Tuning a minibinder against a Haliotis universal stress protein

An exposed strand edge offers backbone hydrogen bonds that almost any sequence could make, so a binder must also fit the side chains around it. On the PHOS32-like universal stress protein from Haliotis, such an edge lies beside aromatic residues and charged loops. The starting minibinder lays its second strand along that edge and its second helix over the neighboring surface.

Target sequence: MNCCKVVFAADLSEHSDYAFHWYIENFHRPENKVIVATCPEYSVGSGDSSPARIEEMILEVNGKTEQLKAKYLEEMNKYGVTGEVMVLDDHKPGQAICELVKKMDATFVVTGTRGHGKIRRTILGSVSDYILHHSQAPVLVCRHKSGDKHKPSH

Starting binder: SALEKFLRAVAEFREEAKAFPDVIKVEVSPNEGGSPVIDIVEIELSEDISEEEYERLKDELIELIYELIRRVKELR

Modelled complex:
């Protein structure tokens, strides 16, 4: 029971980046196995787009997905974090991540969110909100109120 | 019952967390699936404590959180 299976719900936002580094610096244990999970979203409601515009949109989403994979693989290697980056292919990202948590019997899930002031009145993105309400495993929400990731030097 | 044990674990965590100064705030609530949401908010330092004491308190709180996670997993 010393090995935790951790799912980190990732995107390219600054709050996701903050949460990952906070987890690495403070919470991570060497025996933990970390799955960085992302579910790309395509803008599929554009029925009037030309084939060329649709191709550009797909390339843009795929490019961002590769950027995310490269970022987290590089950081996991840098900090010696055991695990992998998984790209989930589903039109319901929050549900896909919760199903992964269930399938893996994850010990806990880590996610970030943008703070809007008071802790209990923070407005969450739809994916994070779904995970908070439906995850079978405990959810760690790592957010910062001010630039605390760079400990105050003043 | 399992529900009773879950609620007791959350209550004990909340009591133990109160012993920490207002430099790190942690809130715990159940979700629809009966799992805790552990909301960690680092607050700007409002008290004059050293960086070493801050890190020590943070490490202790993190151990408390791991303990809660393990207790909840055992109840599943």
């Amino acid at each position: 029971m010393n090995c935790c299976k951790v799912v980190f719900a990732a995107d390219l936002s600054e709050h996701s980046d903050y949460a990952f580094h906070w987890y690495i610096e403070n919470f991570h244990r060497p025996e933990n196995k970390v799955i960085v999970a992302t579910c790309p979203e395509y803008s599929v409601g554009s029925g009037d787009s030309s084939p060329a515009r649709i191709e550009e949109m797909i390339l843009e989403v795929n490019g961002k997905t590769e950027q995310l994979k490269a970022k987290y693989l590089e950081e996991m290697n840098k900090y010696g974090v055991t695990g992998e980056v998984m790209v989930l292919d589903d039109h319901k990202p929050g549900q896909a991540i919760c199903e992964l948590v269930k399938k893996m019997d994850a010990t806990f899930v880590v996610t970030g969110t943008r703070g809007h002031g008071k802790i209990r009145r923070t407005i969450l993105g739809s994916v994070s909100d779904y995970i908070l309400h439906h995850s079978q495993a405990p959810v760690l929400v790592c957010r910062h109120k001010s630039g605390d990731k760079h400990k105050p030097s003043h | 019952s399992a529900l009773e044990k879950f609620l007791r674990a959350v209550a004990e965590f909340r009591e133990e967390a109160k012993a920490f100064p207002d430099v790190i705030k942690v809130e715990v609530s159940p979700n629809e699936g009966g799992s805790p949401v552990i909301d960690i908010v680092e607050i700007e330092l409002s008290e004059d404590i050293s960086e070493e004491e801050y890190e020590r308190l943070k490490d202790e709180l993190i151990e408390l959180i791991y303990e809660l996670i393990r207790r909840v997993k055992e109840l599943r």

All structures and outcomes here are computed predictions, untested by experiment. Each variant is built on and compared with the baseline, the best design so far. Mutations always refer to the binder.

We begin with E32Q, in a loop where the glutamate makes a backbone hydrogen bond with target H133. If this mutation were made, binding would probably be unchanged. Glutamine keeps the bond and adds packing against H133, so the charge seems dispensable. The baseline stays.

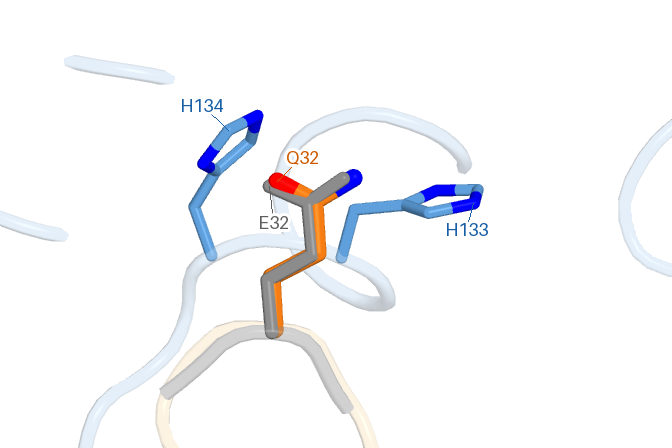
E32Q near target H133 and H134, with the old side chain in gray, the new one in orange and target residues in blue. Only one of the repeated predictions is pictured each time, with dashes for its possible hydrogen bonds; the discussion ignores those that don't recur across predictions.

E32D shortens the same side chain while keeping its charge. It is predicted to have a neutral influence on binding and is not kept. Aspartate also holds the backbone bond and packs on target H133, suggesting that the main chain matters most here.

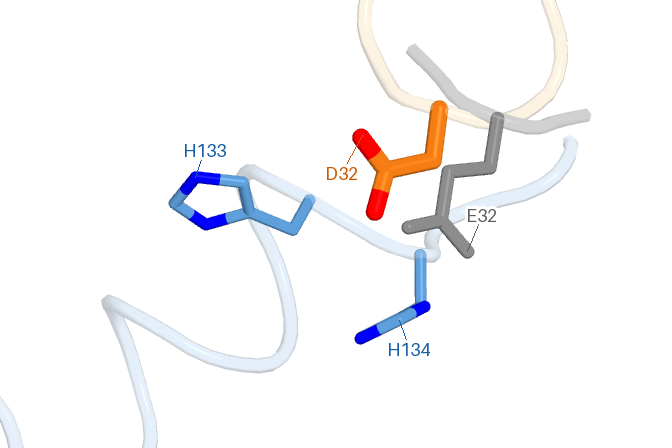
E32D beside target H133 and H134.

Next come E27F, E55A and Y66Q together. Binder E27, in the first strand, has no steady contact, and E55, in the second helix, only grazes target N26. Further along that helix, Y66 packs against target C4, F27, R29 and F108 and hydrogen bonds to target N32 and the F27 backbone. With these mutations, the binder is predicted to bind far less tightly, and they are dropped. No reliable pose emerges. Losing the well-connected ring is a plausible cause, though it is not tested alone.

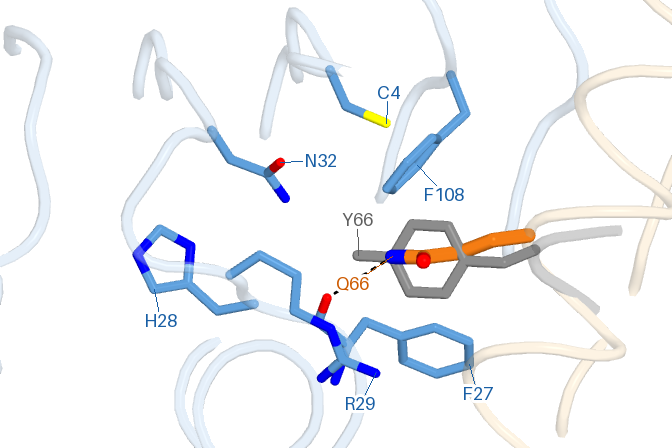
Y66Q among target C4, F27, H28, R29, N32 and F108.

S35F changes a second-strand serine that hydrogen bonds to the backbone of target Q136 and packs on A137. This variant is likely to bind about as well as the baseline, which stays. The ring packs on both target residues, perhaps offsetting the lost bond, while binder E32 and D39 gain packing on target H133 and R143, respectively.

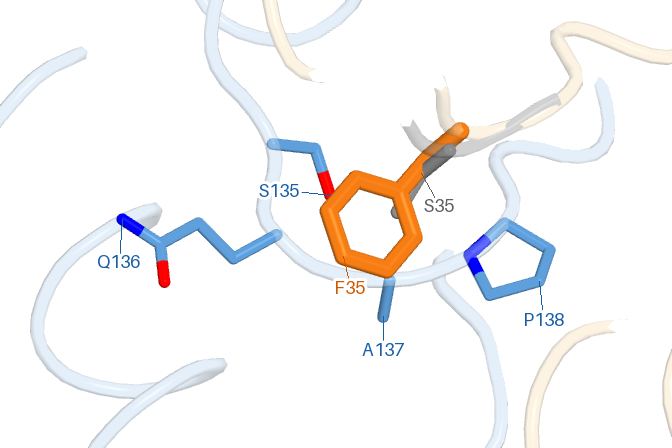
S35F with target S135, Q136, A137 and P138.

S35N replaces that serine with another hydrogen-bonding residue. In this binder, it is not expected to alter binding, and it is set aside. Asparagine keeps the bond and packs on target Q136 and A137, so the position appears tolerant.

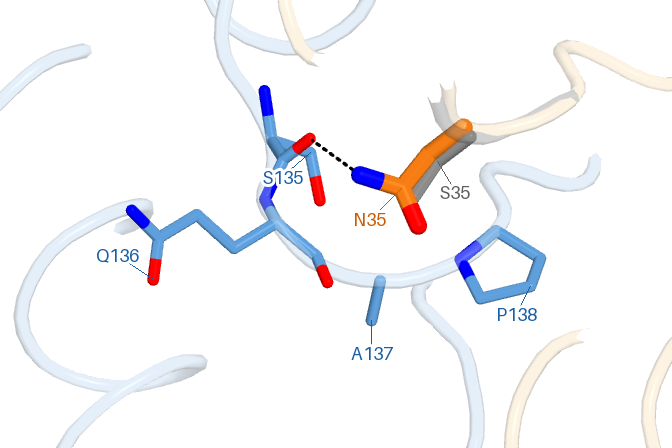
S35N with target S135, Q136, A137 and P138.

E63M, I65L and R76Y are combined next. In the second helix, E63 forms a salt bridge with target R29 and I65 packs on target F27, while terminal R76 pairs with target D105. If these mutations were made, binding would probably be compromised, so the baseline stays. Leucine still meets F27, but methionine and tyrosine only brush target R29 and Q136, respectively. The binder shifts, and its N31, E32 and S35 each lose a hydrogen bond to the target backbone. Removing both salt bridges may loosen the pose.

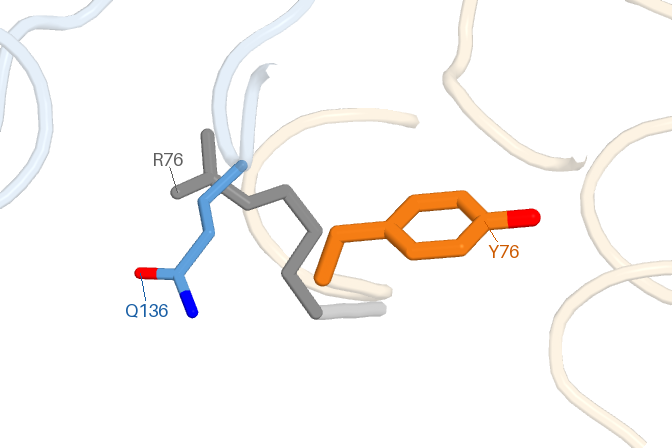
R76Y near target Q136, with the old binder laid onto the new pose.

Another variant carries I38E, D39N and Y66L. Binder I38 pairs its backbone with target V139 and V141 and packs on L140, D39 forms a salt bridge with target R143, and Y66 fills its site by target F27 and F108. The combination is predicted to strongly disfavor binding and is discarded. No dependable pose is found. A charge against L140, a lost salt bridge and a missing ring could each contribute.

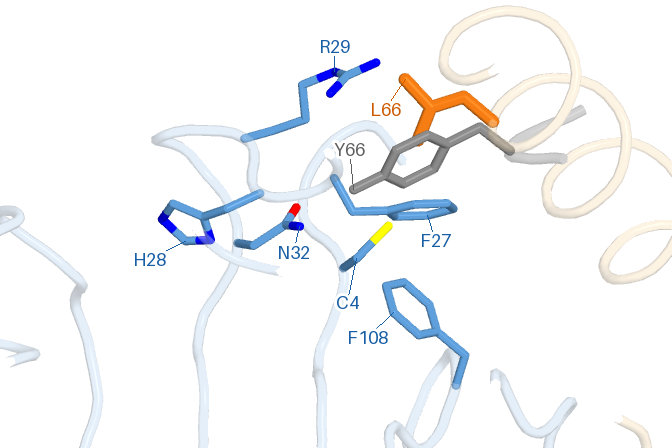
Y66L with target C4, F27, H28, R29, N32 and F108, the variant laid onto the earlier design's pose.

P36A, I40Y and I43D follow. Binder P36 packs on target P138 and pairs with the V139 backbone, I40 packs on target W22 and pairs with V141 and R143, and I43, in the following loop, scarcely reaches target K145. With these mutations, the binder is predicted to bind more tightly, and this becomes the baseline.

Alanine and tyrosine preserve the strand pairing, tyrosine packs on W22, and aspartate now lies against K145. Binder G33 gains a backbone bond with target H133, while S35 trades its hydrogen bond for packing. Alanine may suit a strand better than proline, a ring may complement tryptophan, and an acid suits lysine, but their contributions cannot be separated.

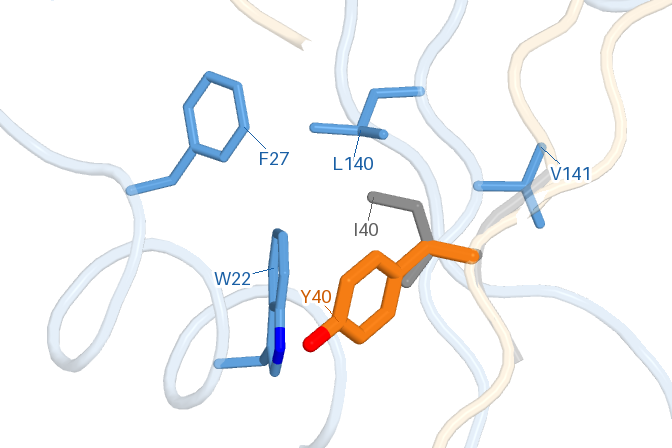
I40Y with target W22, F27, L140 and V141.

E42N changes a residue that now pairs its backbone with target R143 and K145 and packs on H144. The variant is likely to bind about as well as the baseline and is not adopted. Asparagine retains those contacts and adds a hydrogen bond to target Y18, which may be too exposed to water to gain much.

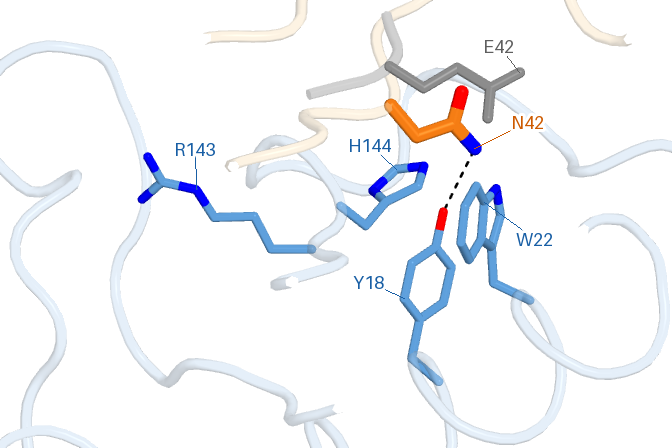
E42N with target Y18, W22, R143 and H144.

E63I replaces the glutamate paired with target R29. In this binder, it is not predicted to alter binding, so E63 stays. Isoleucine hardly meets the arginine, suggesting that this salt bridge contributes little on its own.

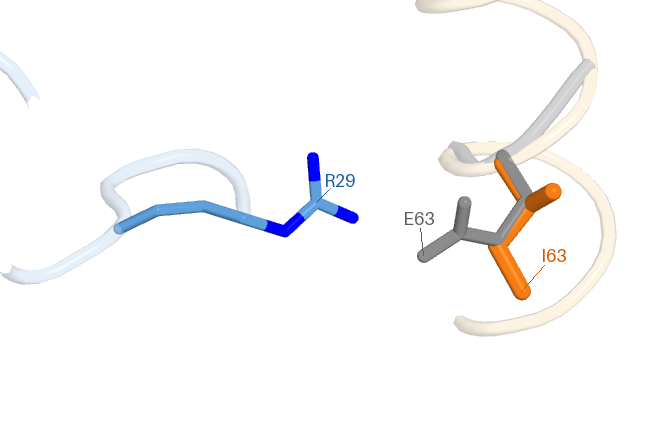
E63I beside target R29.

S35G removes a side chain that now packs on target Q136 and A137. If this mutation were made, binding would probably be unaffected, and serine remains. Glycine makes a backbone hydrogen bond with target S135 instead, again pointing to a permissive position.

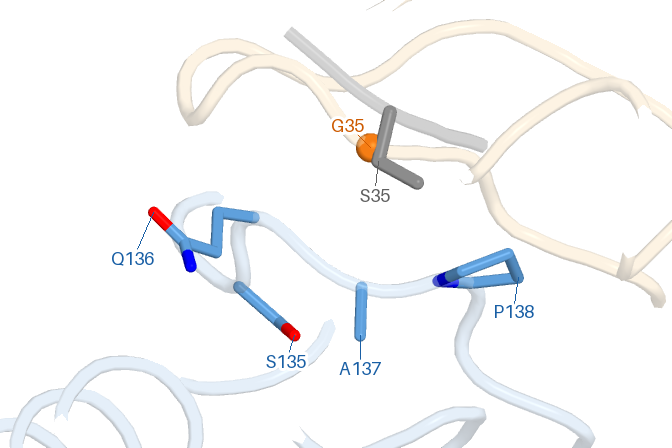
S35G with target S135, Q136, A137 and P138.

E32N, E42P and Y66F alter the loop residue bonded to target H133, the strand residue paired with target R143 and K145, and the tyrosine bonded to target N32. Together they are predicted to strongly disfavor binding and are dropped. The complex has no trustworthy pose. Proline lacks the backbone NH used in strand pairing and phenylalanine lacks the hydroxyl, so either could be responsible.

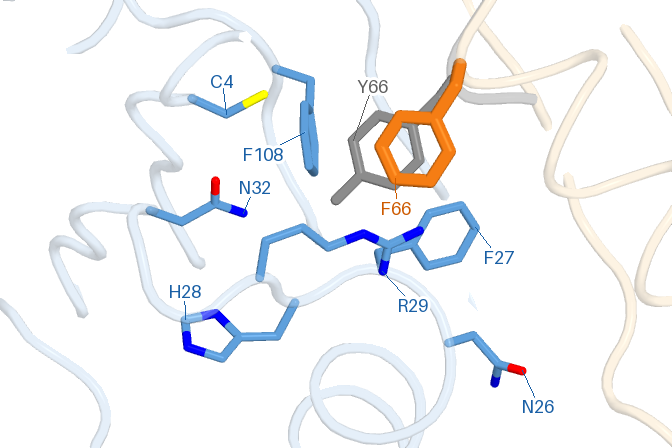
Y66F among target C4, N26, F27, H28, R29, N32 and F108.

E42Q, I62P and I69T change that same strand residue and two helix positions. Binder I62 packs on target F27, and I69 on target F27, T107, F108 and P138. With these mutations, the binder is predicted to bind far less tightly, so the baseline holds. Glutamine loses the backbone pairing, threonine keeps only P138, and binder K58 leaves target N26. Proline still touches F27 but may distort the helix, while the smaller, polar threonine probably covers this hydrophobic patch poorly.

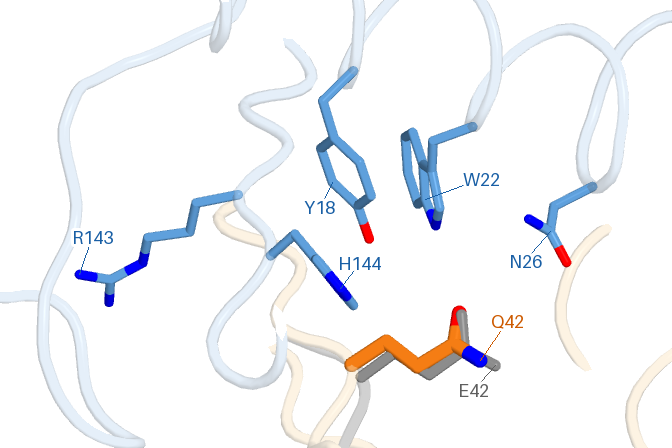
E42Q with target Y18, W22, N26, R143 and H144.

I65L returns with K73E and R76M. Binder I65 packs on target F27, K73 pairs with target D105 and packs on T107, and R76 now hydrogen bonds to and packs on target Q136. The variant is likely to bind about as well as the baseline and is not retained. Leucine and methionine preserve the packing, while glutamate loses the salt bridge. These polar contacts at the helix end seem optional.

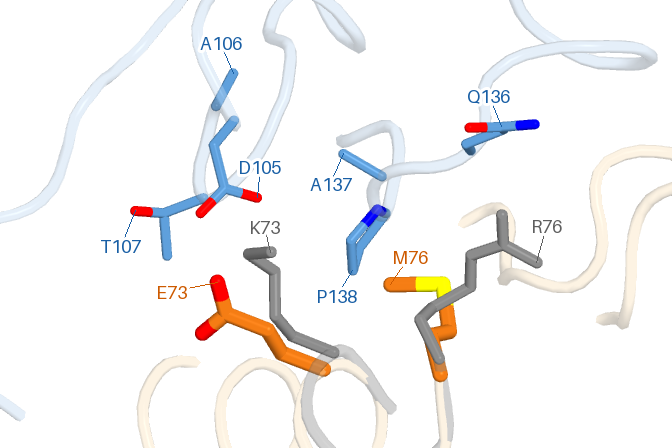
K73E and R76M with target D105, A106, T107, Q136, A137 and P138.

E55K reverses the charge of a second-helix residue with no steady target contact. In this binder, it is predicted to boost binding, and it joins the baseline. Lysine makes no steady contact either, so contacts do not explain the gain. A better charge balance on the acidic binder is one possibility.

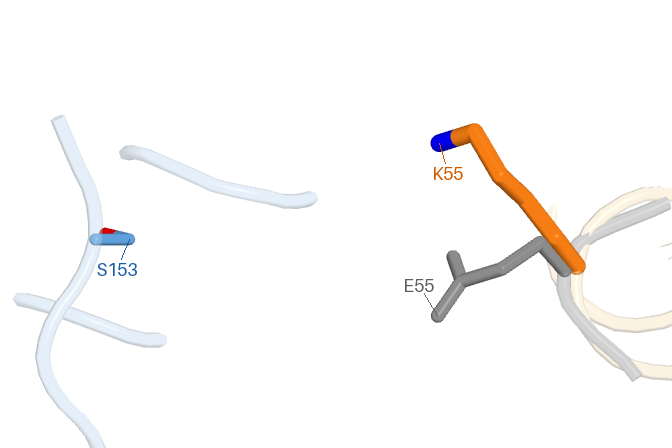
E55K with target S153.

K73R changes the lysine that pairs with target D105, hydrogen bonds to the A106 backbone and packs on T107. If this mutation were made, binding would probably stay the same, so lysine remains. Arginine keeps all these contacts and also reaches target P138, apparently without benefit.

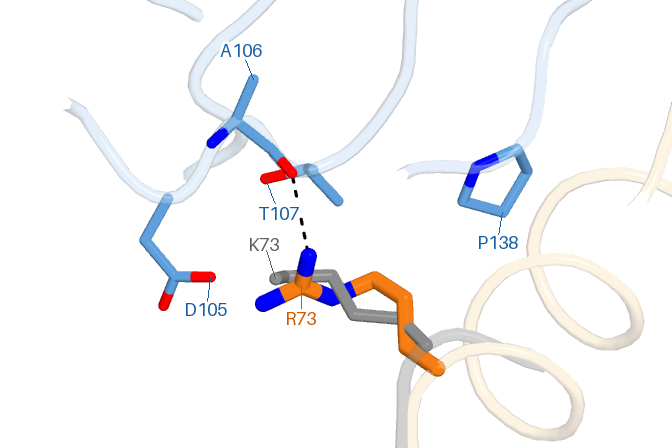
K73R with target D105, A106, T107 and P138.

The best design carries P36A, I40Y, I43D and E55K. Its modelled interface is confident, and it is predicted to bind far better than the starting binder.

Final binder: SALEKFLRAVAEFREEAKAFPDVIKVEVSPNEGGSAVIDYVEDELSEDISEEEYKRLKDELIELIYELIRRVKELR

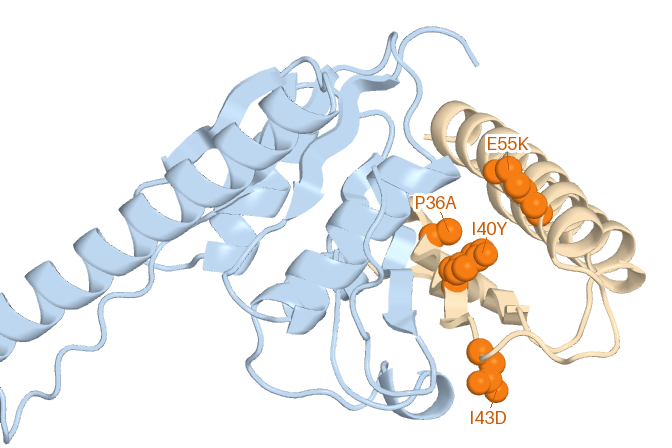
The final complex, with the target in pale blue, the binder in pale orange and side chains that differ from the start as orange spheres.

For this target, the predictions favor an unbroken binder strand from position 36 to 42, paired with the target edge from V139 to K145. They favor hydrophobic I38 against target L140, and A36, Y40 and D43 as a set, placing a ring by target W22 and an acid by K145. On the helix, they favor hydrophobic residues at 62, 65 and 69 over target F27, tyrosine at 66, and lysine over glutamate at 55. Binder positions 32, 35, 63 and 73 tolerate some variety, and extra contacts there bring no predicted gain. Proline at 42 or 62, a charge at 38, a small polar residue at 69 and replacement of Y66 are best avoided, although each was seen only alongside other mutations.